# Editing a minibinder against phosphoglycolate phosphatase

Our target is a bacterial phosphoglycolate phosphatase: MRLILFDIDGTLLWTNGAGRRAIHRALLDEMGTAGPIDGYRFDGKTDPQIVRELLELAGHPDARSETCVTAVCRRYVDLLTAELAQPTQVTKLYPGISELLTALEPHEAAGRAVVGLLTGNVEHGATLKLRSAGLDPARFVVGAFGSDSGRRSDLPAIAAERAGRKTGHRFIGADLVIVGDTPDDVACGRPIGARTVAVATGFYDVAALRAAGATHVFQDLVDTPAVLEALFS

Our starting binder has 76 residues: MSAFESMSEREQERLNFKVADVLFMFAGSGSPELKAIDIASFDLRNPADREALKRLYKSDPRLREMLGGNLGLSFD

Structure prediction before any mutation:
């Protein structure tokens, strides 16, 4: 039985900048600064990590305050709700995602797969983005989120434990398959021996994802049979 | 941008997502050229948007690095 864990941004869906706009305003509202947010790369990071790093780069005295980071993330969720509700907002699934998730259903029904999330998003933010793209968040039966730990490397073990509690199956090592678009997706599963299927739909190309050590690399997830073979190989 | 026009519709859409994300990354830069673009409606299939991107590519070293280095685009 495989535990298949999808990242959200750059892998499943594209929010047309909604997350960046929301976190920028949240930092201003709660802390009075967004630091050097222009040109700052969000890819591969958790929401709490982004907040902490921007405040550290700004020299903010509360940059290491867990209470302040949590307050910014809470404000971010409120602002993200508003951004995603705008009539002009377009949130899209990447090509191939709807087909892949449909094709995984018989494998889940047969007990060959559990489909979940592994994401830097705080959990409520992940829910909002999925709904905005037309996905039911309940499609993903388990997850590990930036709200569970600001360190992405902690998330695979959390997701595996949650999947184990839900199914009675112990997921270890190569039973985990992480699907993502960044070197951080590849790296975060390495300590527990997880496999990776990387996709070049974000900022990193195929060569960079291969160099990071991804088990399989795709330009996109449109070739459903090939992607399924990689997931179950 | 004749190379762009020869791309498949799927290739064009994929590239458009990536370019929009780069533009959002720098939206607060204060550049007059970037402020003139409605990033939310940006579409590389529009010739005016391609010309605007070419001007940004030539004038902003950070945007050139992201578009060229990460996305493989060149307007030189």
């Amino acid at each position: 039985m495989r535990l298949i864990l999808f990242d959200i941004d750059g892998t499943l869906l594209w929010t047309n900048g909604a997350g960046r706009r929301a976190i920028h305003r949240a930092l201003l509202d709660e802390m009075g600064t967004a630091g050097p947010i222009d040109g700052y790369r969000f890819d591969g990071k958790t929401d709490p990590q982004i907040v902490r790093e921007l405040l550290e780069l700004a020299g903010h005295p509360d940059a290491r305050s867990e209470t302040c980071v949590t307050a910014v993330c809470r404000r971010y969720v409120d602002l993200l709700t508003a951004e995603l509700a705008q009539p002009t907002q377009v949130t899209k699934l990447y090509p191939g995602i709807s087909e892949l998730l449909t094709a995984l259903e018989p494998h889940e029904a047969a007990g060959r797969a559990v489909v979940g999330l592994l994401t830097g998003n705080v959990e409520h933010g992940a829910t909002l983005k999925l709904r905005s793209a037309g996905l039911d968040p309940a499609r993903f039966v388990v997850g590990a989120f930036g709200s569970d730990s600001g360190r992405r490397s902690d998330l695979p073990a959390i997701a595996a434990e949650r999947a184990g509690r839900k199914t009675g199956h112990r997921f270890i090592g190569a039973d985990l398959v992480i699907v993502g678009d960044t070197p951080d997706d590849v790296a975060c599963g390495r300590p527990i021996g997880a496999r990776t299927v990387a996709v070049a739909t974000g900022f990193y190309d195929v060569a960079a994802l291969r160099a990071a050590g991804a088990t399989h690399v795709f330009q996109d997830l449109v070739d459903t049979p090939a992607v399924l073979e990689a997931l179950f190989s | 941008m004749s190379a762009f026009e020869s791309m498949s519709e799927r290739e064009q859409e994929r590239l458009n997502f990536k370019v929009a994300d780069v533009l959002f990354m720098f939206a607060g830069s204060g550049s007059p050229e970037l402020k003139a673009i409605d990033i939310a409606s940006f579409d590389l299939r529009n010739p005016a948007d391609r010309e605007a991107l070419k001007r940004l590519y030539k004038s902003d070293p950070r945007l050139r690095e992201m578009l060229g280095g990460n996305l493989g685009l060149s307007f030189d």

The site is mostly loops. The binder's second helix lies across target Trp14 and Phe203, reaching Asp220 at one end and Gly39 at the other. Every structure and binding outcome here comes from prediction, and none from measurement.

Each step edits the best design so far, the incumbent, and its edits carry forward only if the variant takes that place.

## 1. A20V and N70H

Binder Ala20 grazes target Trp14, and binder Asn70 grazes target Arg41 and Phe203. Can you tell me what A20V with N70H does to affinity? Raises it, by prediction, and this variant becomes the incumbent.

Val20 now rests against Trp14, while His70 remains peripheral. Binder Arg10, Lys18 and Phe24 also gain contacts. Valine's extra carbons plausibly cover the indole better, though neither edit is tested alone.

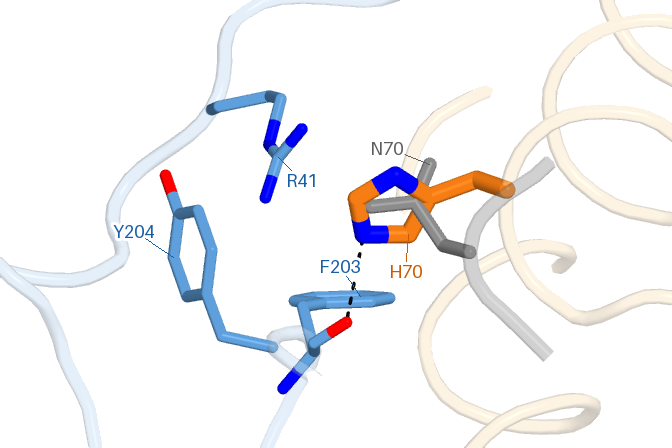
N70H beside target Arg41, Phe203 and Tyr204, with the old side chain gray, the new one orange and target residues blue. The close-ups each come from a single predicted structure, whose polar contacts are dashed; the text follows the consensus of the predictions, so the two can differ.

## 2. R10A and M25Q

Binder Arg10 forms a salt bridge with target Asp220 and touches Pro95 and Val222. Binder Met25 nestles among target Arg20, Gly39, Arg41 and Phe203. Would the R10A, M25Q variant be a stronger or a weaker candidate? Far weaker, the prediction says.

No reliable binding arrangement emerges. A polar amide may suit methionine's niche poorly, but the two effects cannot be separated.

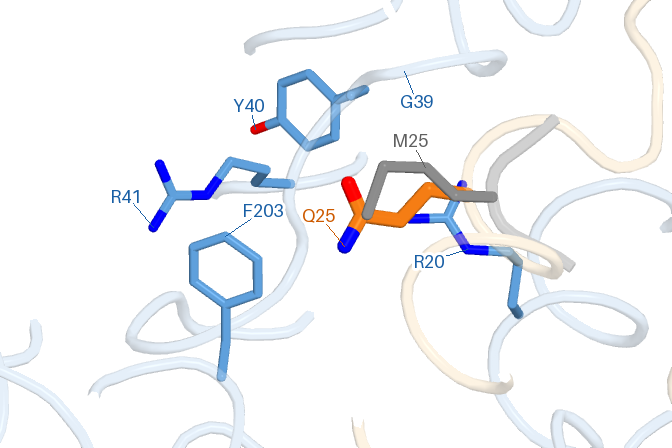
M25Q among target Arg20, Gly39, Tyr40, Arg41 and Phe203.

## 3. R10F and M25N

R10F puts a ring where the binder paired with target Asp220, and M25N shortens the side chain lying against target Phe203. How would you describe the impact on binding? Strongly negative, as modelled.

Again the binder cannot be placed with confidence. Asparagine, like glutamine, may be a poor substitute for a flexible, greasy side chain.

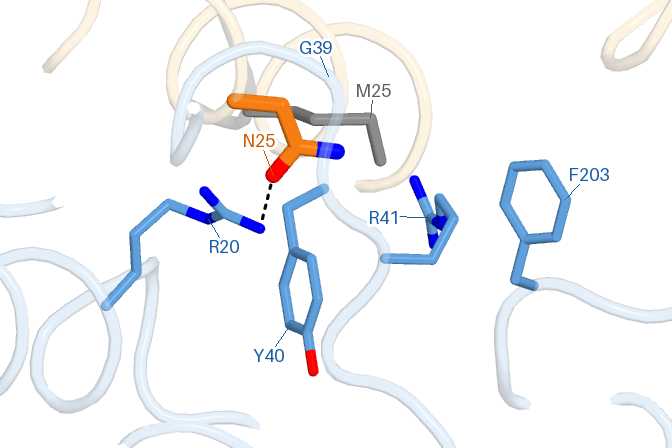
M25N among target Arg20, Gly39, Tyr40, Arg41 and Phe203.

## 4. R10E and F26L

Binder Arg10 pairs with target Asp220, and binder Phe26 lies against target Gly39. What do R10E and F26L do to affinity? They lower the predicted affinity sharply.

There is no trustworthy complex to inspect. Glutamate could repel Asp220, and leucine lacks a flat face to lay over glycine; either might contribute.

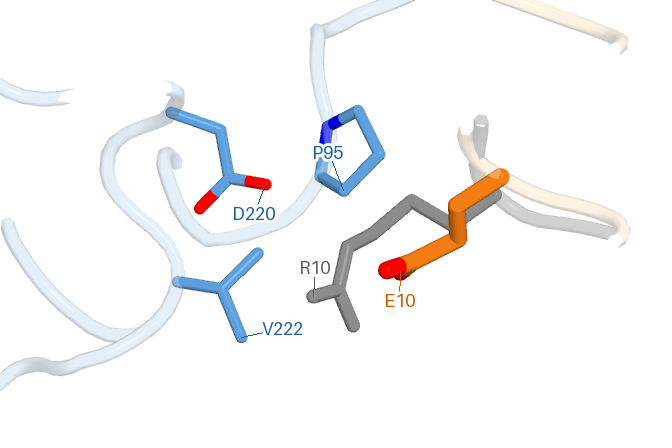
R10E near target Pro95, Asp220 and Val222.

## 5. F24L and H70P

Binder Phe24 covers target Asn16, Gly17 and Arg21, while binder His70 skims target Arg41 and Phe203. Is the F24L, H70P variant stronger or weaker? Weaker, it seems from the model.

Leu24 retains only Asn16, and Pro70 meets Phe203. Binder Glu13 loses its salt bridge to target Lys92, among other shifts. Leucine probably covers too little surface, and proline may strain its helix.

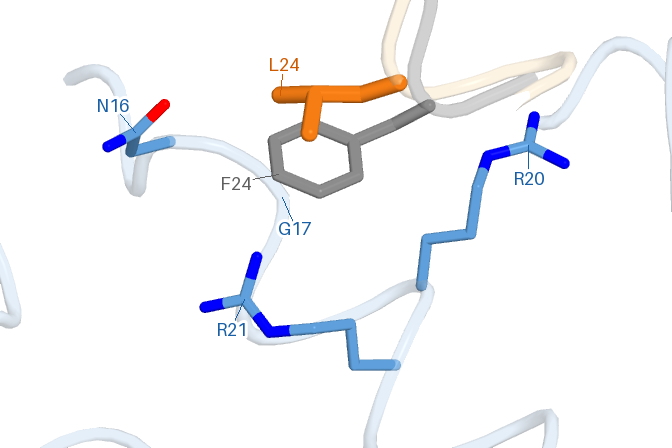
F24L beside target Asn16, Gly17, Arg20 and Arg21.

## 6. V20L and F24D

Binder Val20 touches target Trp14, and binder Phe24 spans target Asn16, Gly17 and Arg21. What impact would you expect from V20L with F24D? A negative one, by prediction.

Leu20 still reaches Trp14. Asp24 hydrogen-bonds to the Gly17 backbone but gives up Asn16 and Arg21, and binder Glu13 again loses its salt bridge. The new bond apparently cannot replace a broad ring, although the bulkier Leu20 may share the blame.

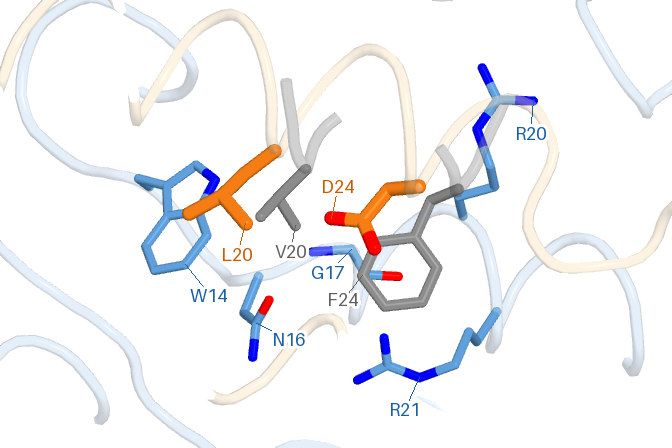
F24D and V20L with target Trp14, Asn16, Gly17, Arg20 and Arg21.

## 7. M25H and G28R

Binder Met25 fills its niche and makes a backbone hydrogen bond with target Gly39; the backbone of binder Gly28 bonds to target Asp38. What happens to affinity with M25H and G28R? It is computed to fall steeply.

The prediction settles on no dependable arrangement. Histidine may fit the niche badly, or the binder's loop may need glycine's flexibility.

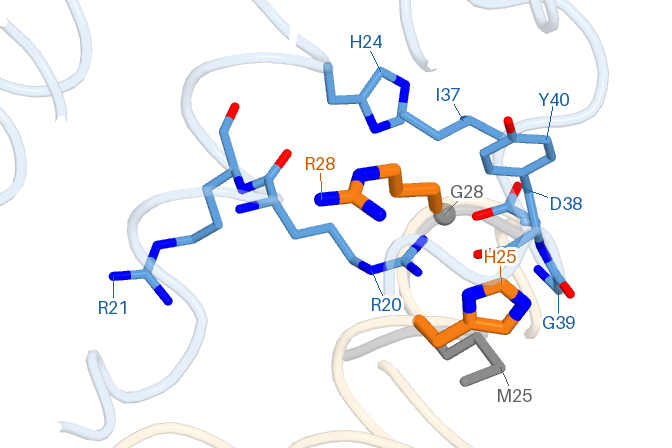
M25H and G28R laid onto the incumbent's pose, near target Arg20, Asp38 and Gly39.

## 8. R10N and F17D

Binder Arg10 bridges to target Asp220, and binder Phe17 sits among target Trp14, Lys92 and Tyr94. Do R10N and F17D make a stronger or a weaker candidate? Much weaker, as predicted.

No convincing complex forms in the model. Aspartate would put a small, charged group against aromatic rings, where shedding its water is probably costly.

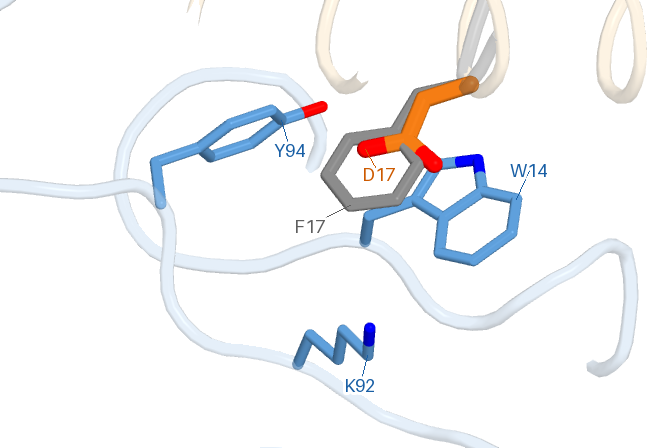
F17D laid onto the incumbent's pose, among target Trp14, Lys92 and Tyr94.

## 9. G30P and A40Q

In the binder's loops, Gly30 makes no lasting target contact, and the Ala40 backbone bonds to target Asn16. How would you judge the impact of G30P with A40Q? Positive, by prediction, and both edits join the incumbent.

Gln40 keeps the backbone bond, leans on target Arg21 and hydrogen-bonds to target Gln89. Pro30 stays clear of the target. The gain could reflect glutamine's reach, a loop stiffened by proline, or both.

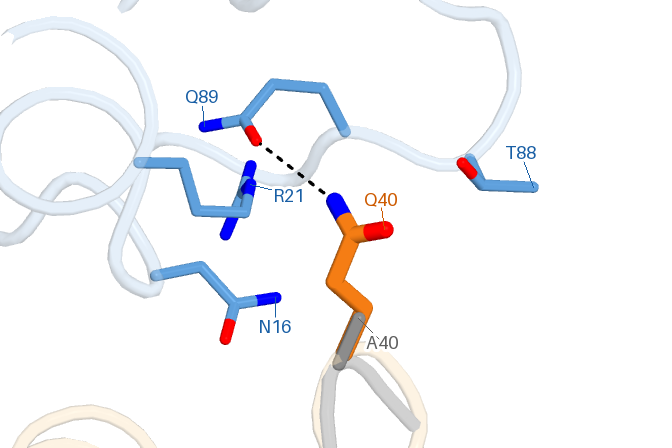
A40Q near target Asn16, Arg21, Thr88 and Gln89.

## 10. F26H and Q40S

Binder Phe26 covers target Gly39, while binder Gln40 engages target Asn16, Arg21 and Gln89. Can you tell me what F26H and Q40S do to affinity? They lower it greatly in the model.

His26 still meets Gly39, but Ser40 only brushes Asn16. Contacts with target Pro95, Trp14 and Phe203 also thin out. Serine's short reach or histidine's polarity may unsettle the wider interface.

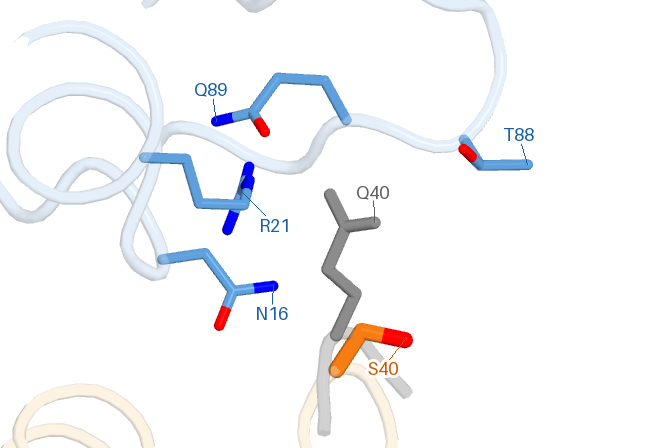
Q40S near target Asn16, Arg21, Thr88 and Gln89.

## 11. R10N and F26Y

Binder Arg10 contacts target Pro95, Asp220 and Val222, and binder Phe26 rests on target Gly39. Would the R10N, F26Y variant be stronger or weaker? Neither; it is predicted to be about equivalent, so the incumbent stays.

Asn10 touches only Pro95, and Tyr26 keeps Gly39. Binder Arg14 adds contact with Asp220, and binder Arg62 pairs with target Asp38, perhaps compensating. Since R10N is tolerated here, F17D looks the likelier cause of the loss in step 8.

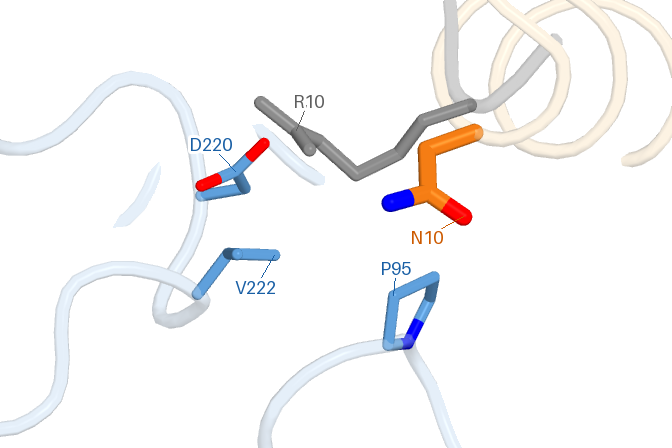
R10N near target Pro95, Asp220 and Val222.

## 12. S6K and F24W

Binder Ser6, in the first helix, has no persistent target contact; binder Phe24 covers target Asn16, Gly17 and Arg21. How would you describe the impact of S6K with F24W? Positive, as computed, giving us a new incumbent.

Trp24 keeps those partners and adds hydrogen bonding to Asn16, including its backbone. Lys6 stays off the interface, and binder Gln40 releases target Arg21 and Gln89. Tryptophan's larger ring and NH donor probably explain the gain, though S6K may contribute.

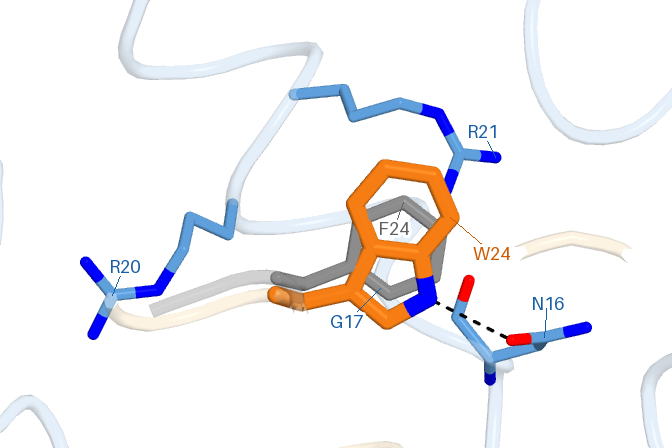
F24W beside target Asn16, Gly17, Arg20 and Arg21.

## 13. K18T and V22D

Binder Lys18 bonds to the backbone of target Ala200 and lies along Thr201; binder Val22 touches target Phe203. What do K18T and V22D do to affinity? They cut it severely, by prediction.

Thr18 just grazes target Gly202, and Asp22 target Arg41. Binder Asp21 and Met25 also lose Phe203, and binder Arg14 loses its salt bridge to target Asp220. A shortened side chain and a charge beside Phe203 plausibly loosen this whole flank.

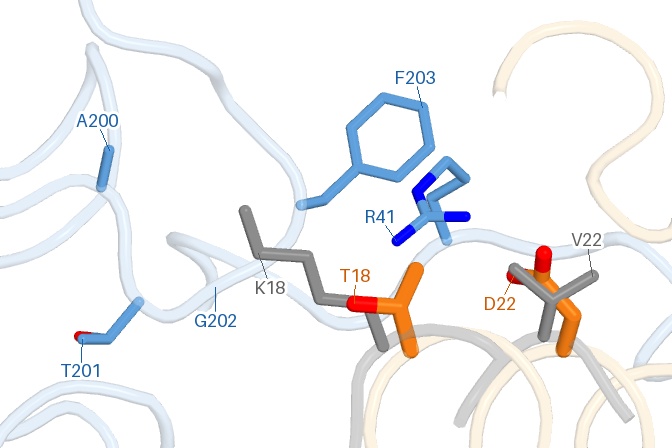
K18T and V22D with target Arg41, Ala200, Thr201, Gly202 and Phe203.

## 14. E13W and F26I

Binder Glu13 pairs with target Lys92, and binder Phe26 lies over target Gly39. Is the E13W, F26I variant a stronger or a weaker candidate? Weaker, the model suggests.

Trp13 hardly reaches Lys92, and Ile26 loses hold of the target. Binder Met66 also leaves target Arg41, although binder Ser29 gains a bond to target Asp38. The missing ring at position 26, the missing salt bridge, or both could be responsible.

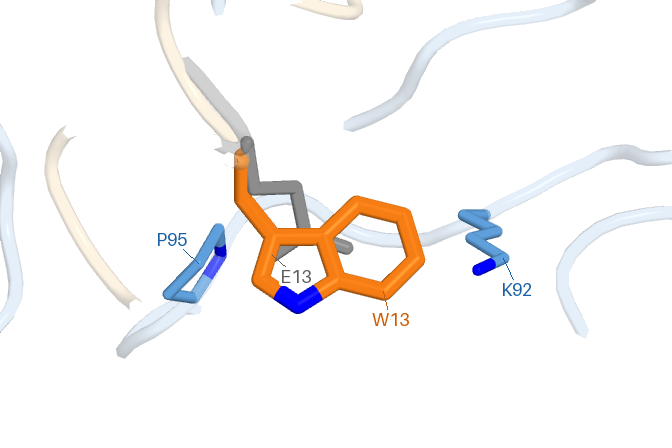
E13W near target Lys92 and Pro95.

## 15. R10M and E13Y

Binder Arg10 and Glu13 form salt bridges with target Asp220 and Lys92, respectively. What is the impact of R10M with E13Y? Negligible, by prediction, and the incumbent stays.

Met10 and Tyr13 both settle against target Pro95. Nonpolar contact may offset the lost bridges, or those bridges may be worth little. This shifts suspicion in step 14 toward F26I.

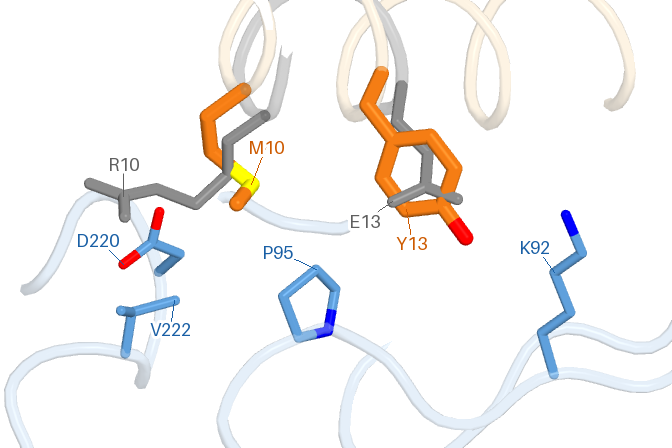
R10M and E13Y with target Lys92, Pro95, Asp220 and Val222.

## What this target wants

The best design comes from step 12: MSAFEKMSEREQERLNFKVVDVLWMFAGSPSPELKAIDIQSFDLRNPADREALKRLYKSDPRLREMLGGHLGLSFD

It carries S6K, A20V, F24W, G30P, A40Q and N70H. It is predicted to bind far better than the start, with a confidently modelled interface.

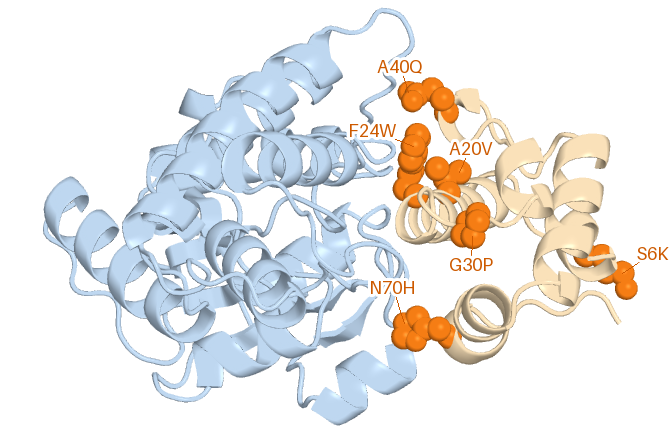
The final complex, with the target pale blue, the binder pale orange and side chains that differ from the start as orange spheres.

Because the edits come in pairs, lessons about single positions remain inferences. The predictions favor a binder helix with a largely nonpolar face: Phe17 and Val20 against target Trp14, Val22 and Met25 against target Phe203, and Asp21 between them, hydrogen-bonded to Trp14. They favor a broad aromatic at binder position 24, especially tryptophan, and phenylalanine or tyrosine at 26.

Around that core, the favored design keeps polar links from binder Arg14 to target Asp220, from binder Lys18 to target Ala200, and from its loop backbones to target Asp38 and Asn16. Binder positions 10 and 13 appear more forgiving. The predictions argue against acidic residues at binder positions 17, 22 and 24, polar replacements for Met25, and trading the rings at 24 or 26 for aliphatic side chains.